# Minibinder variants against bacterial large ribosomal subunit protein bL9

Target sequence (bL9): MQVILIKDVNRLGKAGEVKNVADGYARNYLLARGLAVIATESALKEFAAREEEQRRQNERERATAQQRAQQLGDIELAFTAKVGESERLYGSITSADIARALEAQLGEPVDRRKVLLSDPIRELGRHKVQVRLHPDVTITVTAIVKPEA

Starting binder sequence: PKELLWEMVKGEIAYLEDRLDNGTFKDEFERIDHVGAPHQNEYVLEILQNPELSEEEQKRRVKRFLPMLEKFEREYPSQPAKEMLEAHRRFINS

Predicted complex (target, then binder):
Amino acid sequence: MQVILIKDVNRLGKAGEVKNVADGYARNYLLARGLAVIATESALKEFAAREEEQRRQNERERATAQQRAQQLGDIELAFTAKVGESERLYGSITSADIARALEAQLGEPVDRRKVLLSDPIRELGRHKVQVRLHPDVTITVTAIVKPEA
Amino acid sequence: PKELLWEMVKGEIAYLEDRLDNGTFKDEFERIDHVGAPHQNEYVLEILQNPELSEEEQKRRVKRFLPMLEKFEREYPSQPAKEMLEAHRRFINS
Repeated sequence: MQVILIKDVNRLGKAGEVKNVADGYARNYLLARGLAVIATESALKEFAAREEEQRRQNERERATAQQRAQQLGDIELAFTAKVGESERLYGSITSADIARALEAQLGEPVDRRKVLLSDPIRELGRHKVQVRLHPDVTITVTAIVKPEA
Repeated sequence: PKELLWEMVKGEIAYLEDRLDNGTFKDEFERIDHVGAPHQNEYVLEILQNPELSEEEQKRRVKRFLPMLEKFEREYPSQPAKEMLEAHRRFINS
């Protein structure tokens, strides 16, 4: 029996794959547990169309993010902070602070979870921070931290 | 018979999974048949361990797997496959 997997099945395949399996295995396990559908001609056409639409959608999103990354160019974000001894900040510059500053400069919302900052910034100077626009597209912004006068 | 079947099905799952990781197969069709066996065996374990099912209902549901076990033993004859088939029959007819 030919089936289309609608979910990943361990050791068998991933969602969207077509597999030739024993009739009993299909009926008693794959179909019964909602892991696959029978690969009729109409089902194959529907799955191919859905896969093509998802691929086109992802490529549009990626292309849009790439175009936006190119239009943004090199982004610099200016911060001032009070410093203690040895040029360390009293506080820190967080991913939320970077998202807020980036949002203010771009004029649109920025999700702080897309700011890839493992540790808050606690030092003066220039700090490169990556921001994810899409799973496959990342930009680099520069956070410039200067002492408060 | 139920306890024996349960132990044999668990052992067969472990055996087949080891063969999938470390063994070789003639072709992809043979491999897929050997992927399907432990998946169906897991379903048998679910039936045997279901507290909402009477033993008679468990026997009826397990009986549905007999044609596939018979086909598997016929196509891939082995002493473990023969013993698995016999253990299912003993439980069903107990």

All structures and effects on binding described here were computed, not measured.

## Binder helices 1 and 2

Variant 1 changed isoleucine 32 to leucine and glutamate 46 to aspartate, both in binder helix 2, and was predicted to be affinity-reducing relative to the starting design, which served as the baseline. Both mutations kept the chemical class of the side chain while altering its shape or reach. Neither design could be placed reliably on the target, so contacts offered no explanation.

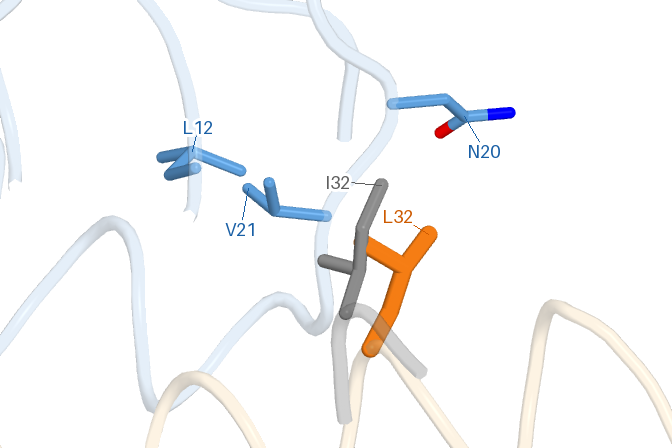
Binder isoleucine 32 to leucine near target Leu12, Asn20 and Val21, with the old side chain in gray, the new one in orange and target residues in blue. Dashes in these pictures mark polar contacts in a single prediction; a bond that most other predictions lack is treated as absent in the text.

In variant 2, aspartate 21 to proline in binder helix 1 weakened predicted binding to the target. The binding mode was again uncertain. Proline lacks the backbone amide hydrogen that helical hydrogen bonding requires, so it may have distorted the helix.

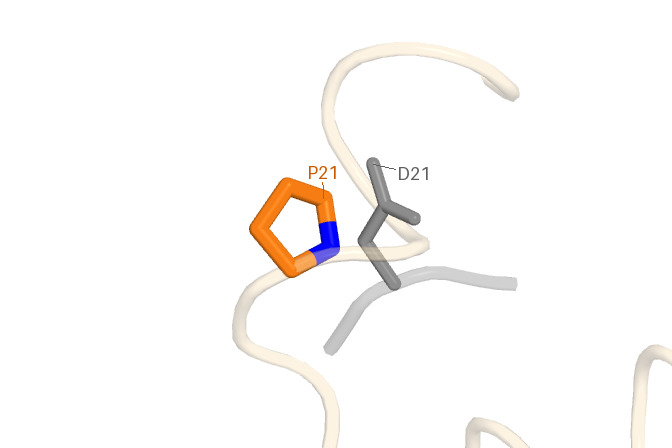
Binder aspartate 21 to proline, with the old binder laid onto the new pose and no target residue near enough to draw.

Variant 3, leucine 20 to aspartate in binder helix 1 with glycine 36 to aspartate in helix 2, was computed to be worse than the baseline. It added negative charge to both helices, but without a dependable model of the complex the loss could not be traced to either site.

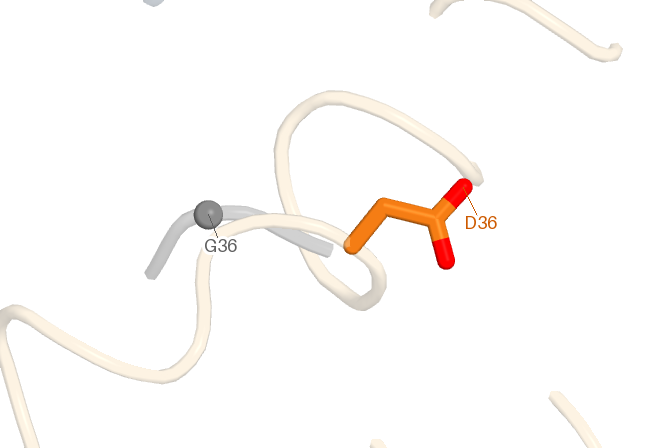
Binder glycine 36 to aspartate, with the old binder superimposed on the new pose and no target residue within drawing range.

Variant 4 carried only binder glycine 36 to valine, and the prediction classed it as affinity-reducing. Its placement on the target was unresolved. The branched valine side chain may have been too bulky for a site that had held only a hydrogen.

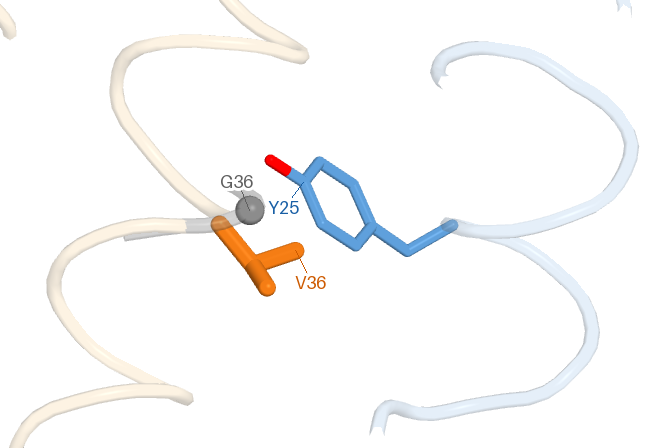
Binder glycine 36 to valine, shown with target Tyr25.

## The middle of helix 2

In variant 5, valine 35 to phenylalanine and histidine 39 to asparagine in the binder were predicted to weaken binding. These mutations enlarged a hydrophobic side chain and shortened a polar one a helical turn away. No trustworthy contacts were available to interpret, and the starting design remained the baseline.

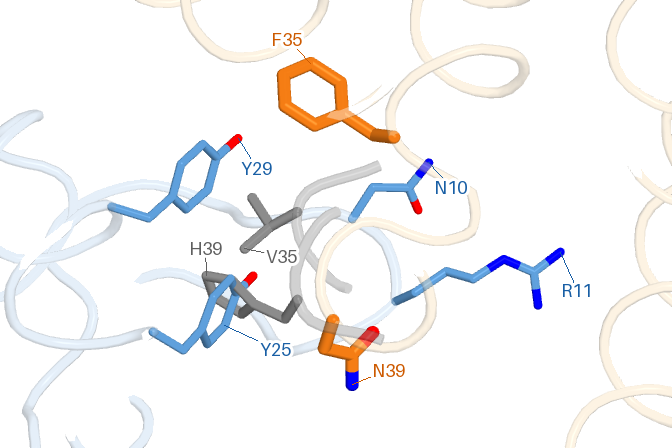
Binder histidine 39 to asparagine and valine 35 to phenylalanine near target Asn10, Arg11, Tyr25 and Tyr29, with the old binder laid onto the new pose.

Variant 6, binder proline 38 to leucine with tyrosine 43 to alanine, was computed to be far better than the baseline. The binder now took a well-defined position, with its Ala43 packed against target Tyr29 and its Leu38 just grazing target Arg11. Because the leucine made so little contact, any benefit at position 38 may have come from removing a proline from the helix. The small alanine may also have let the helix sit closer to the target. The two effects were not separated, and both mutations were carried forward as the new baseline.

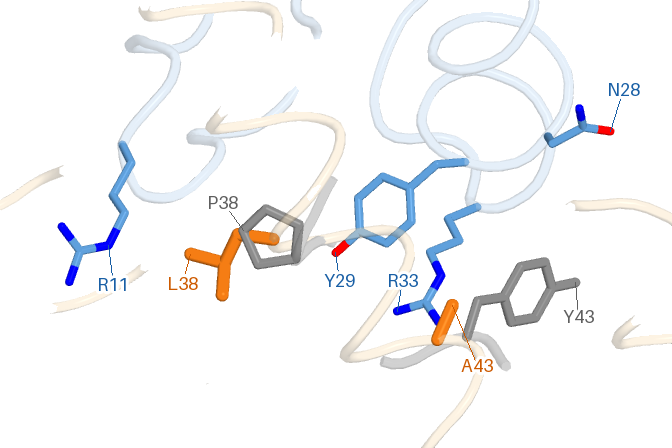
Binder tyrosine 43 to alanine and proline 38 to leucine, shown with target Arg11, Asn28, Tyr29 and Arg33.

Variant 7 changed binder aspartate 21 to glutamate and histidine 39 to phenylalanine, and was predicted to be strongly affinity-reducing. In the baseline, binder Asp21 formed a salt bridge with target Arg11. Binder His39 packed against target Tyr25 and Tyr29 and hydrogen-bonded to that Tyr25 and to the backbone of target Asn10. The variant no longer had a reliable binding mode. Phenylalanine offers a ring but cannot make histidine's side-chain hydrogen bonds, a plausible cause, although the longer glutamate could also have disturbed the salt bridge.

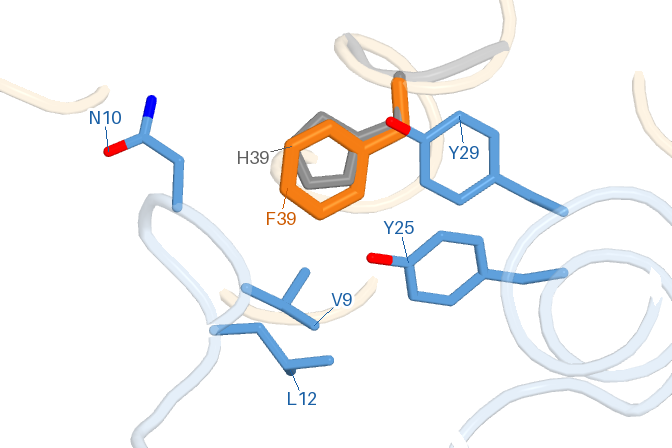
Binder histidine 39 to phenylalanine near target Asn10, Tyr25 and Tyr29, with the variant laid onto the earlier design's pose.

## The flanking helices

In variant 8, phenylalanine 65 to tyrosine in binder helix 3 left predicted binding about as it was. Either ring rested against target Asn28, and the tyrosine added a hydrogen bond to that residue's backbone. The new bond may only have repaid the cost of taking the hydroxyl out of water. The baseline kept its phenylalanine.

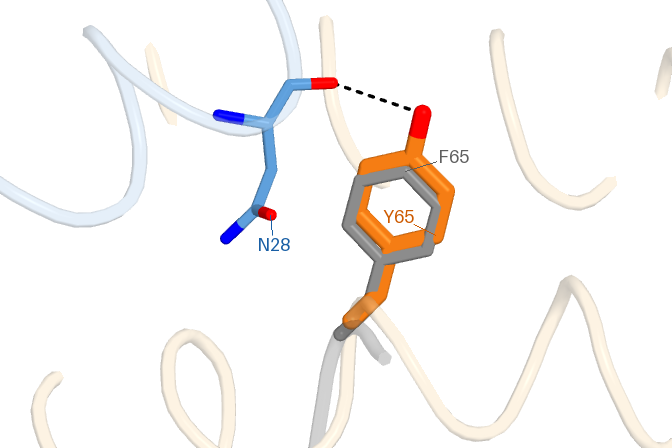
Binder phenylalanine 65 to tyrosine, shown with target Asn28.

Variant 9, leucine 20 to histidine in binder helix 1, was computed to be roughly equivalent to the baseline. Histidine preserved the packing against Arg11 in the target loop and added a hydrogen bond to its backbone. Elsewhere, binder Glu17 and Val35 gained packing against target Arg11 and Leu12, respectively, while binder Phe65 lost contact with target Asn28 and binder Arg31 approached the similarly charged target Lys19. These gains and losses may have cancelled, and the mutation was not retained.

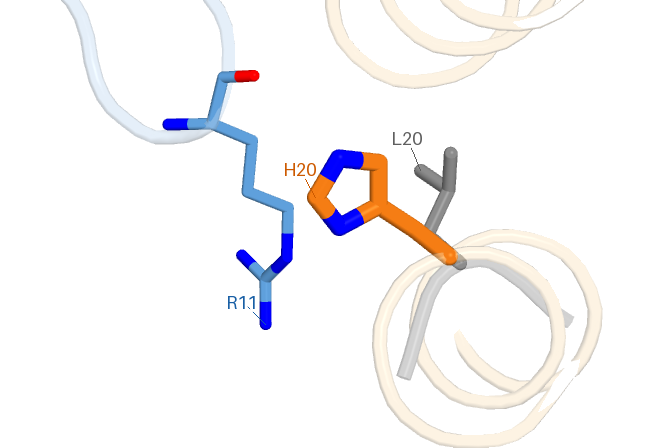
Binder leucine 20 to histidine, shown with target Arg11.

## The length of helix 2 and its neighbors

Variant 10 changed binder isoleucine 32 to glutamine and glutamate 46 to aspartate, and the prediction classed it as strongly affinity-reducing. Binder Ile32 had covered the hydrophobic target residues Leu12 and Val21, whereas glutamine contacted only Leu12. The shorter aspartate kept the salt bridge from binder position 46 to target Arg33. A polar amide on a hydrophobic patch was therefore the likelier problem, though it was not tested alone.

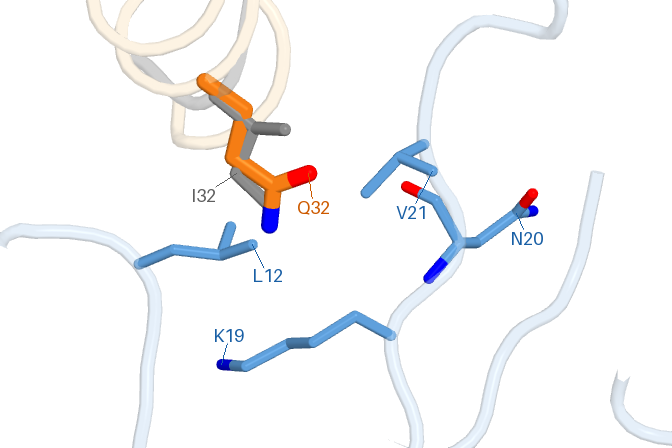
Binder isoleucine 32 to glutamine, shown with target Leu12, Lys19, Asn20 and Val21.

In variant 11, alanine 43 to tyrosine and glutamate 46 to tryptophan in the binder weakened predicted binding. Where alanine had packed against target Tyr29, the restored tyrosine only brushed that residue and target Arg33. Tryptophan gave up the salt bridge to target Arg33 and found no lasting contact in its place. Both changes could have contributed, and neither large ring produced closer packing.

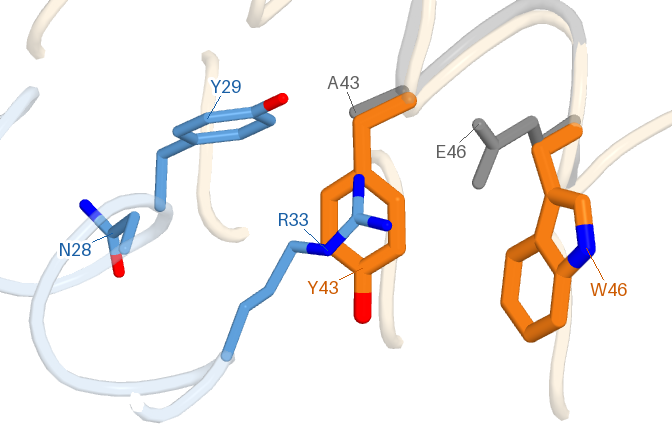
Binder alanine 43 to tyrosine and glutamate 46 to tryptophan, shown with target Asn28, Tyr29 and Arg33.

Variant 12, binder leucine 38 to methionine with glutamate 46 to isoleucine, was modelled as worse than the baseline. Methionine lay more fully against target Arg11 than leucine had, and binder Glu17 gained a salt bridge to the same arginine. Isoleucine, however, replaced the salt bridge to target Arg33 with a marginal contact. Losing that charge pair, as in variant 11, probably outweighed the gains.

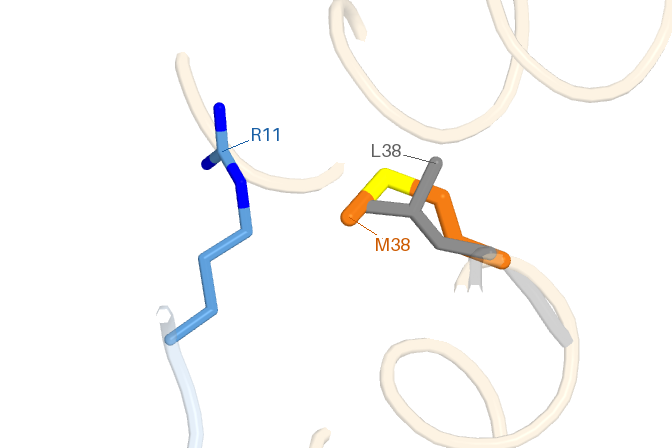
Binder leucine 38 to methionine, shown with target Arg11.

Variant 13 changed binder leucine 20 to aspartate and histidine 39 to tryptophan, and was predicted to be strongly affinity-reducing. The complex could no longer be modelled with confidence. Aspartate removed the hydrophobic side chain that had rested on target Arg11, and tryptophan was probably too large to reproduce histidine's hydrogen bonds to target Asn10 and Tyr25. Every replacement of binder His39 had accompanied a loss, but always alongside a second mutation.

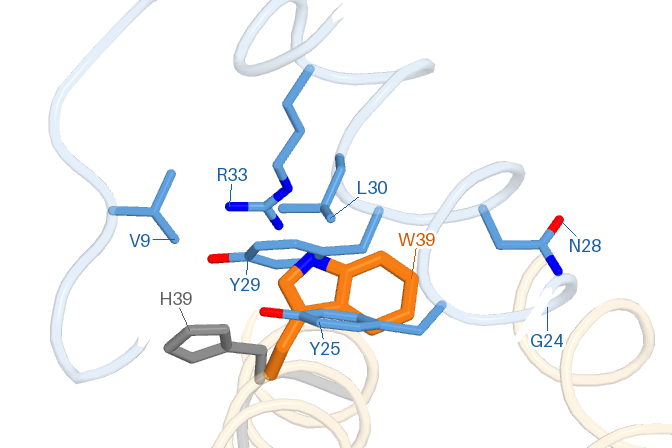
Binder histidine 39 to tryptophan near target Val9, Tyr25, Asn28 and Tyr29, with the variant laid onto the earlier design's pose.

In variant 14, glycine 36 to aspartate and phenylalanine 65 to glutamine in the binder greatly weakened predicted binding. Glycine had only skimmed target Tyr25, whereas aspartate packed against it, and glutamine lost the contact that phenylalanine had made with target Asn28. Binder Met68 also lost its packing against target Tyr25, binder Arg31 neared the positive target Lys19, and binder Val35 gained contact with target Leu12. Crowding a carboxylate against a tyrosine may have been costly, consistent with variants 3 and 4, but the loss of the ring at binder position 65 could also have mattered.

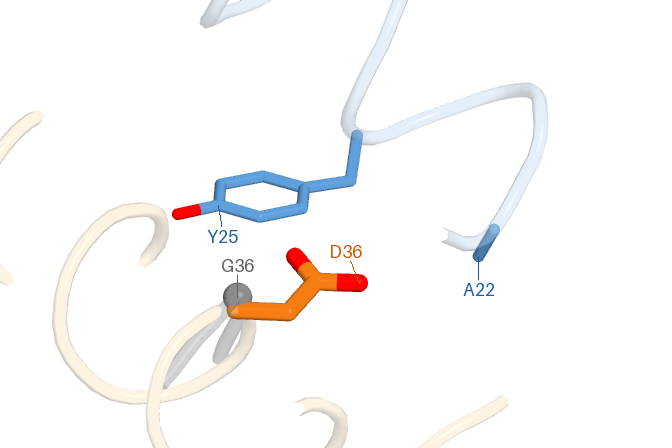
Binder glycine 36 to aspartate, shown with target Ala22 and Tyr25.

Variant 15, methionine 8 to glycine in binder helix 1 with phenylalanine 29 to glutamine in helix 2, was computed to be better than the baseline. Binder position 8 made no persistent target contact in either form. At position 29, phenylalanine had scarcely reached Asn20 in a target strand, whereas glutamine hydrogen-bonded to its backbone. Binder Val35 and Gln40 gained packing against target Leu12 and Tyr25, respectively, although binder Met68 left that tyrosine and binder Arg31 moved near target Lys19. The backbone hydrogen bond was the most direct explanation, but an indirect effect of the glycine was not excluded. Both mutations entered the baseline.

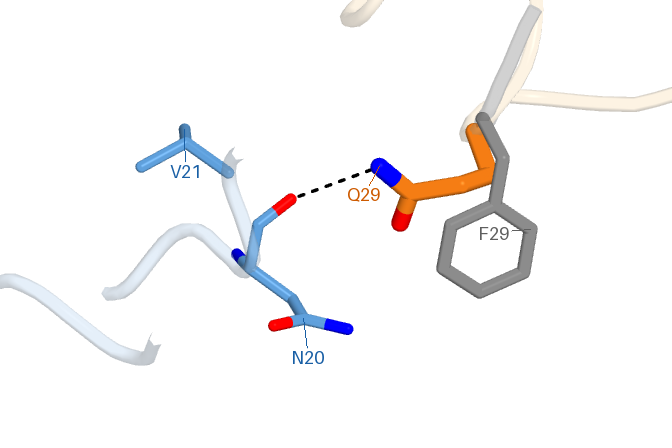
Binder phenylalanine 29 to glutamine, shown with target Asn20 and Val21.

Variant 16 changed methionine 68 to alanine in binder helix 3 and was predicted to be affinity-enhancing relative to that new baseline. Both side chains packed against target Gly24, so the contacts alone did not explain the gain. Alanine favors helices and may have met the exposed backbone at this glycine without the cost of immobilizing a long, flexible side chain. The mutation was kept.

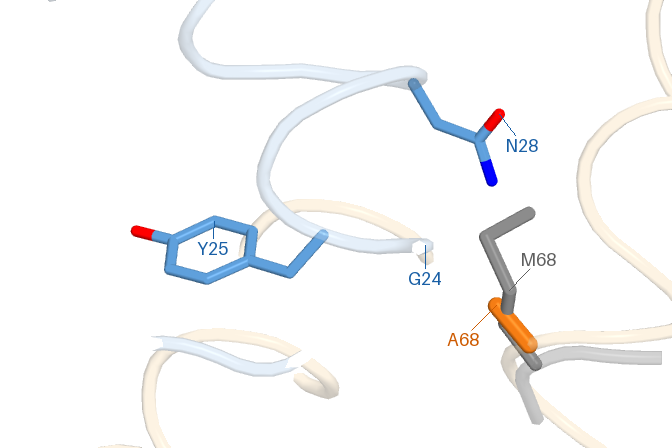
Binder methionine 68 to alanine, shown with target Gly24, Tyr25 and Asn28.

## The whole interface

Variant 16 was the best design overall and was predicted to bind far better than the starting design, with a confidently modelled interface. It carried methionine 8 to glycine, phenylalanine 29 to glutamine, proline 38 to leucine, tyrosine 43 to alanine and methionine 68 to alanine.

Final binder sequence: PKELLWEGVKGEIAYLEDRLDNGTFKDEQERIDHVGALHQNEAVLEILQNPELSEEEQKRRVKRFLPALEKFEREYPSQPAKEMLEAHRRFINS

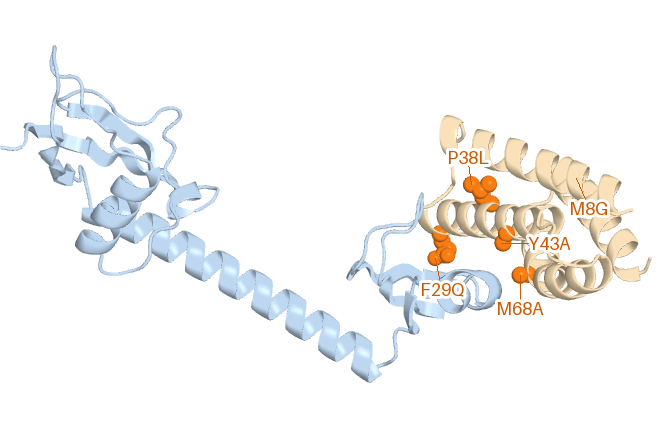
The whole final complex, with the target in pale blue, the binder in pale orange and side chains that differ from the start as orange spheres.

The predictions favored an interface carried by binder helix 2. At its center, binder His39 supplied a compact ring that hydrogen-bonded to target Asn10 and Tyr25 and packed against target Tyr25 and Tyr29, while binder Gln40 engaged target Tyr25 and Asn28. Hydrophobic side chains at binder positions 32, 35 and 38 together covered target Arg11, Leu12 and Val21. Polar binder Gln29 and Arg31 hydrogen-bonded to the target backbone at Asn20 and Arg11, respectively.

Around this core, the preferred designs paired acidic binder Asp21 and Glu46 with target Arg11 and Arg33. They kept small residues at binder positions 36, 43 and 68, facing the target helix that bears Gly24, Tyr25 and Tyr29. Binder position 20 accepted leucine or histidine and position 65 accepted phenylalanine or tyrosine, with no clear reward for the extra hydrogen bonds.

The predictions disfavored proline within the binder helices, valine or aspartate at position 36, tyrosine at 43, a polar residue at 32, replacement of His39 and loss of the acid at 46. Most of these preferences were inferred from paired mutations and were less certain than those tested singly: aspartate over proline at 21, glycine over valine at 36 and alanine over methionine at 68.